# Editing an antibody Fv against a RelE/ParE family toxin

The target is a type II toxin-antitoxin system RelE/ParE family toxin from Rhodobacterales: MQVLAHPLLRRDIEGLAEHVHAVSGSADAARRRLREVHDLIEQVIENPSLGTSVGEALPGWRVRHGGRGRRITLVFRHDAEADEIHLALVSFGGEDWANRSPGRTTHFPDR

The starting binder is an antibody Fv: VH: QVQLLESGAELARPGASVKLSCKASGYIFPDDISQWVRQRPGQGLEWIGAIRFSNGHTRYSQKFKGKATLTADTSSSTASMQLSSLASEDSAVYYCARDNDKDDYWGQGTSVTVSS VL: DIQMTQSPSSLSASLGGKVTITCKANQDVLPFFAWYQHKPGKGPRLLIYYASFSESGISSRFSGSGSGRDYSFSISNLEPEDAATYYCLQHLGLSATFGGGTKLEIK

The site is mostly helical. It combines nonpolar residues (V3, L9, I13, L34, I41, I45) with H38, the arginines R10, R31 and R35, and the acidic D39, E42 and E46.

Binder residues carry H: for the heavy chain or L: for the light chain, target residues have no prefix, and numbering is sequential along each chain. All structures and effects on binding here are computed predictions, not measurements. Each variant is made from, and compared with, the best design so far, called the reference.

## L:Y50R/L:L92Y

Would this variant be predicted to bind less well than the reference?

Result: Yes, far less well. In the reference, L:Y50 in CDR-L2 lies against L34 and hydrogen-bonds to the R35 backbone, while L:L92 in CDR-L3 meets V3. The variant cannot be placed reliably, so its contacts are unknown, and neither edit can be blamed alone.

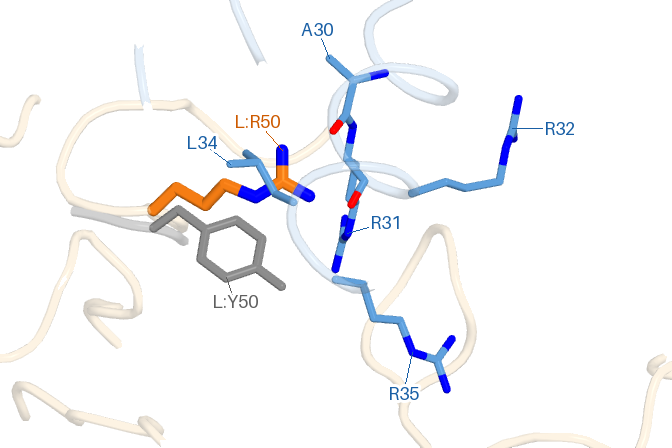
L:Y50R laid onto the reference pose near L34 and R35, with the old side chain gray, the new one orange and target residues blue. These views use one predicted model apiece and draw its polar contacts as dashes; the text goes by what most predictions agree on, which may be fewer bonds.

## L:Y49W

Does L:Y49W make this a weaker binder in the prediction?

Result: Yes, weaker. At this framework position, tryptophan keeps the tyrosine's contact with R31 and adds L34. However, the H:D101 salt bridge to R35 disappears, and I13 trades L:P31 for L:Y50. The larger ring may shift its neighbors.

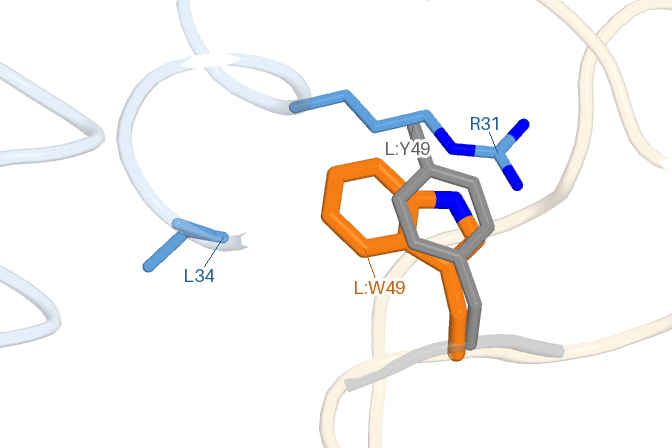
L:Y49W beside target R31 and L34.

## L:Y50W

Imagine a binder differing from the reference only by L:Y50W. How would its predicted affinity compare?

Result: Far lower. Tryptophan reaches I13, V37 and H38 as well as L34, but loses the tyrosine's hydrogen bond to the R35 backbone. The H:K102 backbone also releases R31. Extra nonpolar contact apparently cannot replace a well-placed hydroxyl on a smaller ring.

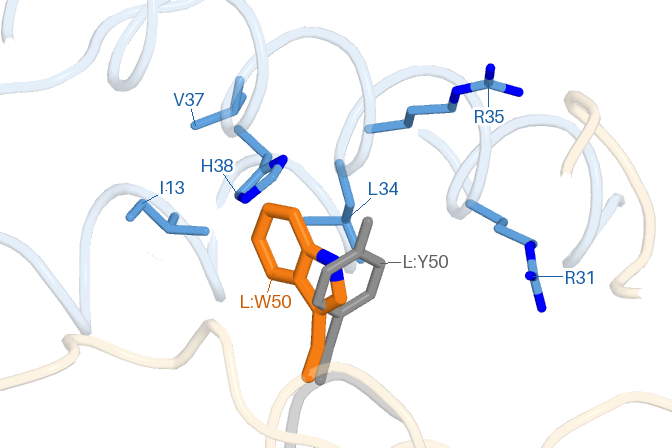
L:Y50W among target I13, L34, R35, V37 and H38.

## L:D28M

What consequence does L:D28M have for modelled binding?

Result: Binding becomes weaker. This CDR-L1 aspartate only grazes A5, whereas methionine rests against P109. Meanwhile, L:P31 leaves I13 and H:K102 loses its backbone bond to R31. The new contact may pull the loop aside, or the negative charge may be missed at this arginine-rich site.

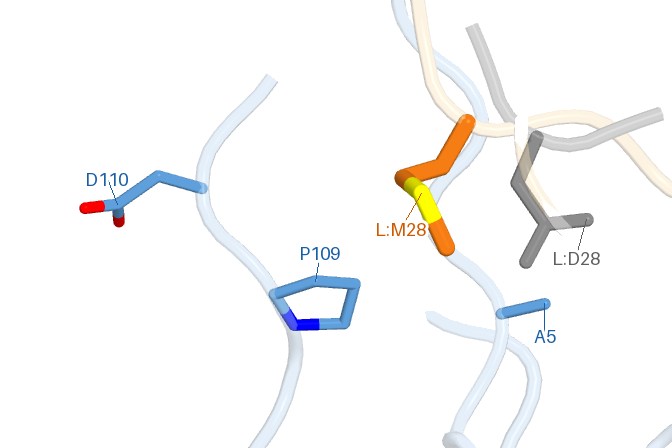
L:D28M with target A5, P109 and D110.

## H:D32Q

Does H:D32Q improve the computed affinity?

Result: No, it holds about steady. Aspartate and glutamine alike only brush R35 from CDR-H1, which may explain the tolerance. Elsewhere, L:Q27 gains a hydrogen bond to the V3 backbone and L:F32 reaches I13, without evident benefit.

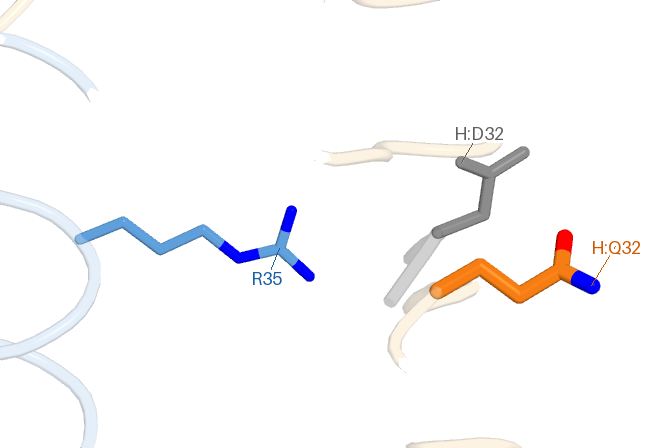
H:D32Q near target R35.

## H:I33Y

Weaker or stronger in the prediction: the binder with H:I33Y?

Result: Neither. In CDR-H1, tyrosine keeps the isoleucine's contact with R35 and adds hydrogen bonds to D39 and E42. These may merely repay the cost of removing water from the acids.

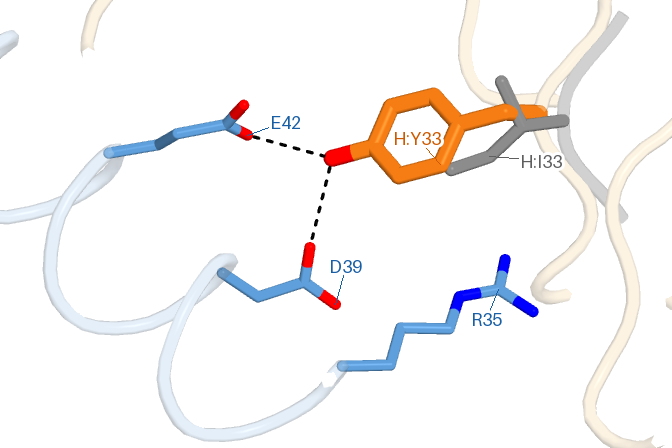
H:I33Y with target R35, D39 and E42.

## L:F32L

Would the L:F32L variant be expected to bind less well than the reference?

Result: Yes, by a wide margin. The CDR-L1 phenylalanine sits against H38 and I41, and with leucine no dependable binding arrangement emerges. Since both are nonpolar, the ring's size and flat shape probably matter.

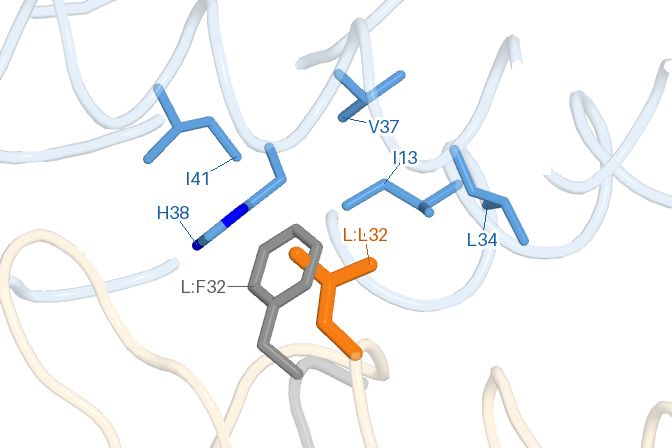
L:F32L with target I13, V37, H38 and I41.

## H:K102Y/L:P31I

Does this pair of edits weaken predicted binding?

Result: Not weaker, just about equivalent. In CDR-H3, H:Y102 keeps the hydrogen bond to R31, which uses the binder's backbone, and adds contact with target D28. In CDR-L1, L:I31 meets R10 and I13 as proline does. Both replacements seem to preserve the existing roles.

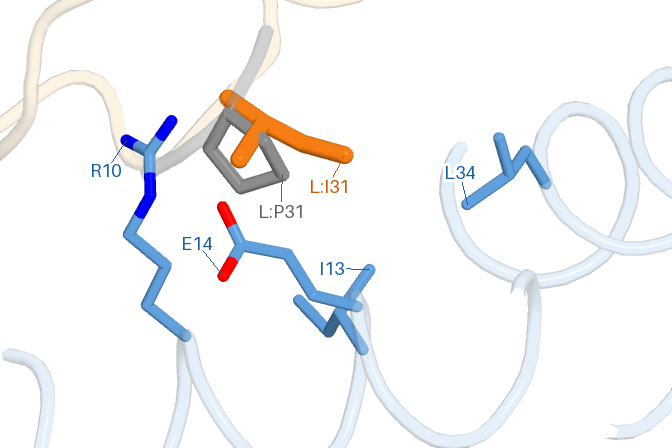
L:P31I near target R10, I13, E14 and L34.

## L:F53Y

Suppose the only edit is L:F53Y. How would the modelled affinity compare?

Result: Higher, and this variant becomes the reference. Either ring contacts L34 from CDR-L2, and the hydroxyl gains no clear partner. L:Q27 bonds to the V3 backbone, but that also happens with H:D32Q, so the contacts do not readily explain the gain.

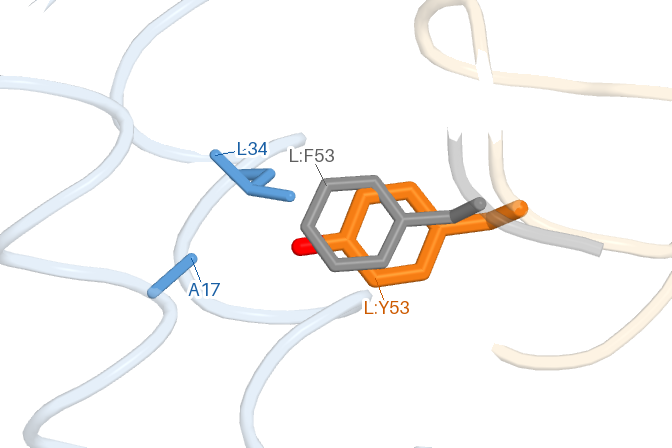
L:F53Y beside target A17 and L34.

## L:L94F

What does L:L94F do to predicted binding?

Result: It becomes much weaker. Phenylalanine contacts I45 and E46 from CDR-L3 just as leucine does, yet the hydrogen bonds from L:Q27 to V3 and L:Y50 to R35 vanish. Fitting the bulkier ring may displace the light chain.

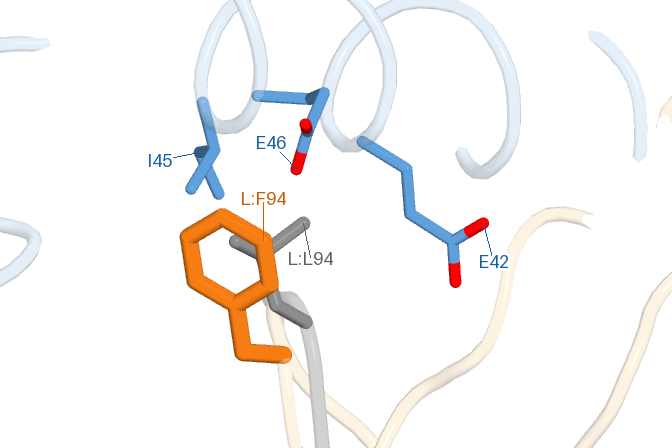
L:L94F with target E42, I45 and E46.

## L:L94G

Does L:L94G raise the expected affinity?

Result: No, it is roughly steady, and leucine stays. Glycine gives up I45 and E46, but its backbone and that of L:G93 now hydrogen-bond to E42. These bonds may offset the lost packing and other losses, including the H:R59 salt bridge to E46 and the L:Y50 bond to R35.

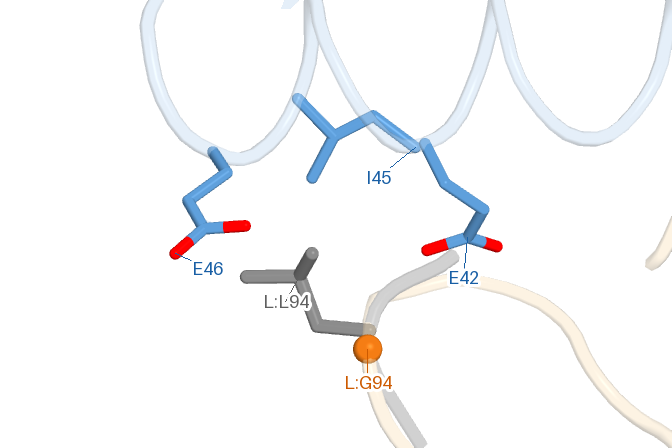
L:L94G with target E42, I45 and E46.

## L:L30V/L:L94I

Weaker or stronger, as computed: the binder with both edits?

Result: Much weaker. L:L30 in CDR-L1 nestles against A5, L9 and I13, while the shorter valine contacts only R10, without the former backbone hydrogen bond. L:I94 scarcely reaches I45, and the links from H:R59 to E46 and L:Y71 to R10 break. Branching near the backbone may fit poorly, though the two effects cannot be separated.

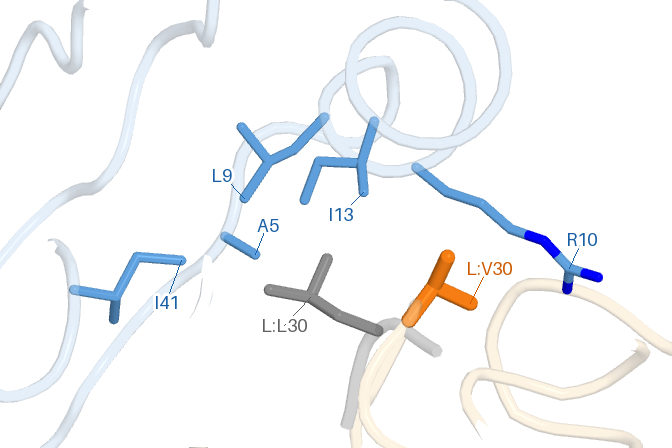
L:L30V among target A5, L9, R10 and I13.

## L:F32Q/L:Y49D

Would this variant be predicted to bind less well than the reference?

Result: Yes, far less well. L:Q32 hydrogen-bonds to H38 but loses I41, and L:D49 makes no lasting contact where tyrosine meets R31. Salt bridges rearrange, and both H:D31 and H:D101 lose their bonds to R35. Removing aromatic packing is a plausible cause, with each edit's share unknown.

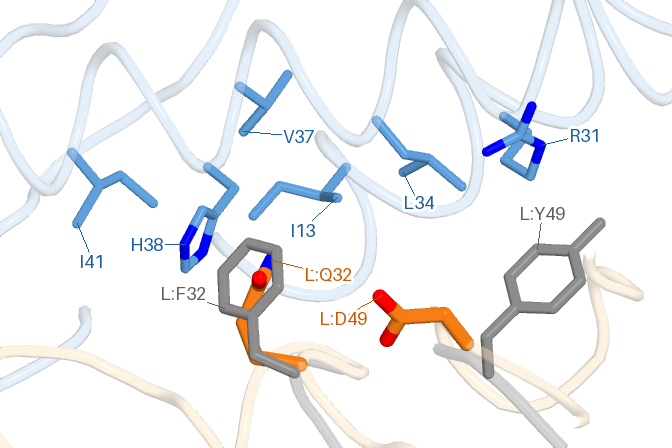
L:F32Q/L:Y49D with target R31, L34, H38 and I41.

## H:D32Q/H:I33K

Do these edits make a weaker binder in the prediction?

Result: No, a roughly equivalent one. H:Q32 has no stable target contact, and H:K33 exchanges packing against R35 for a salt bridge with E42. H:R52 moves from D39 to E42 and E46, away from the like charge of R35, while H:D31 loses its bond to R35. Gains and losses appear to cancel.

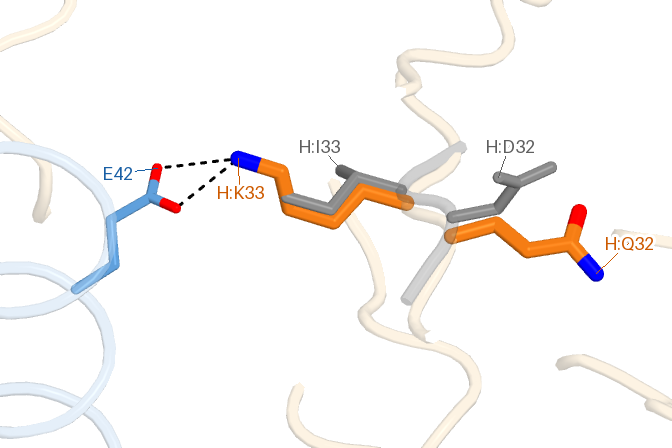
H:D32Q/H:I33K near target E42, with the reference binder laid onto the new pose.

## L:Y50R/L:L92F

Picture the reference with just these two edits. How would its computed affinity compare?

Result: Far lower. L:F92 extends from V3 to I41 and L87. L:R50 still meets L34 but lacks the bond to the R35 backbone, and L:P31, L:Y53 and L:H91 lose contacts with R10, L34 and H38, respectively. A positive charge near R31 and R35 may be unfavorable, although neither edit is tested alone.

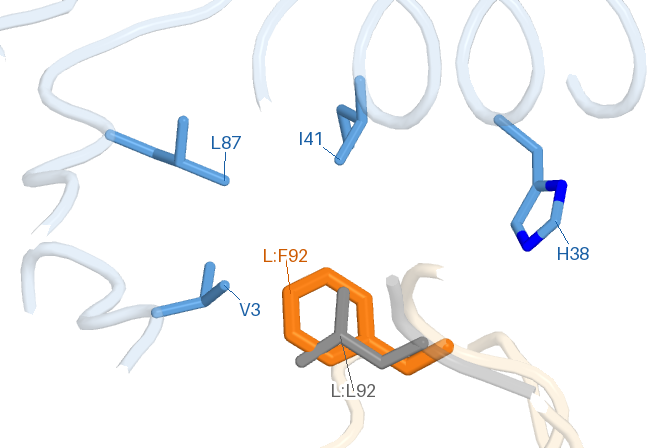
L:L92F among target V3, H38, I41 and L87.

## H:D99E/L:A51D

What consequence does this pair have for modelled binding?

Result: Binding becomes stronger, and both edits join the reference. H:E99 in CDR-H3, like the aspartate, only skims R35. In CDR-L2, L:D51 turns alanine's marginal contact with R10 into a salt bridge, despite the like charge of nearby E14. L:D28 also pairs with R10, while L:P31 and L:G66 release it and H:R59 loses its bridge to E46. Charge pairing around R10 is a likely explanation, but no variant isolates either edit.

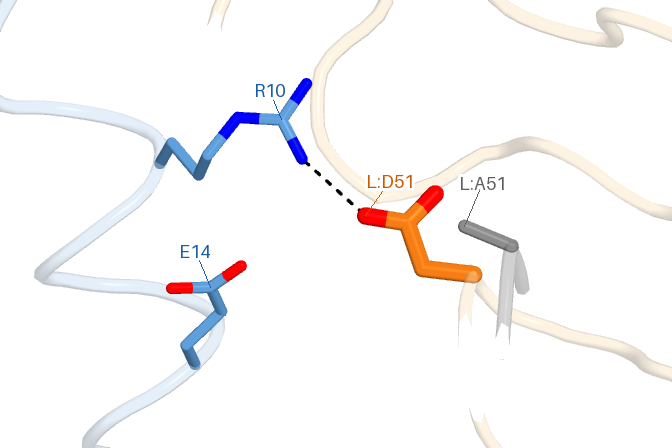
L:A51D with target R10 and E14.

## H:D101Q

Does H:D101Q improve the predicted affinity?

Result: No, it drops. Glutamine lies against R32 and R35 from CDR-H3 but cannot form the aspartate's salt bridge with R35. A hydrogen bond gained between the H:N100 backbone and R35 apparently does not make up for the charge.

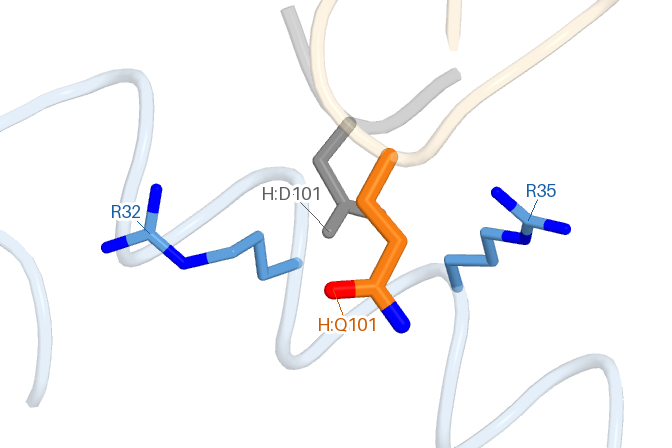
H:D101Q beside target R32 and R35.

## What this target wants from a binder

The best design carries H:D99E/L:A51D/L:F53Y and is predicted to bind far better than the start, with a confidently modelled interface: VH: QVQLLESGAELARPGASVKLSCKASGYIFPDDISQWVRQRPGQGLEWIGAIRFSNGHTRYSQKFKGKATLTADTSSSTASMQLSSLASEDSAVYYCARENDKDDYWGQGTSVTVSS VL: DIQMTQSPSSLSASLGGKVTITCKANQDVLPFFAWYQHKPGKGPRLLIYYDSYSESGISSRFSGSGSGRDYSFSISNLEPEDAATYYCLQHLGLSATFGGGTKLEIK

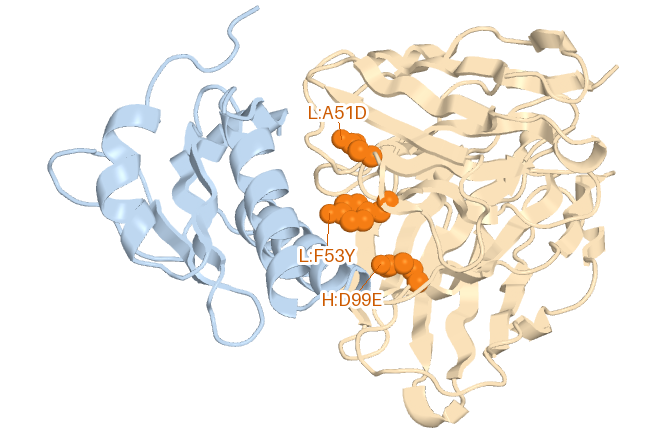
The final complex, with the target pale blue, the binder pale orange and side chains that differ from the start as orange spheres.

The predictions favor a light-chain core of closely fitted rings: L:F32 against H38 and I41, L:Y49 against R31, and L:Y50 and L:Y53 against L34, with L:Y50 also bonding to the R35 backbone. L:L30 covers A5, L9 and I13, though the case for leucine rests on a paired edit. Around this core, they favor acids facing the target's arginines: H:D101 at R35, and probably L:D28 and L:D51 at R10.

H:D32, H:I33, H:K102 and L:P31 tolerate the replacements tried, and L:L94 can shrink to glycine. The predictions disfavor tryptophan at L:Y49 or L:Y50, phenylalanine at L:L94, removing the L:F32 ring, neutralizing H:D101, and probably arginine at L:Y50. Added contacts alone are a poor guide, especially when existing hydrogen bonds or salt bridges are lost in exchange.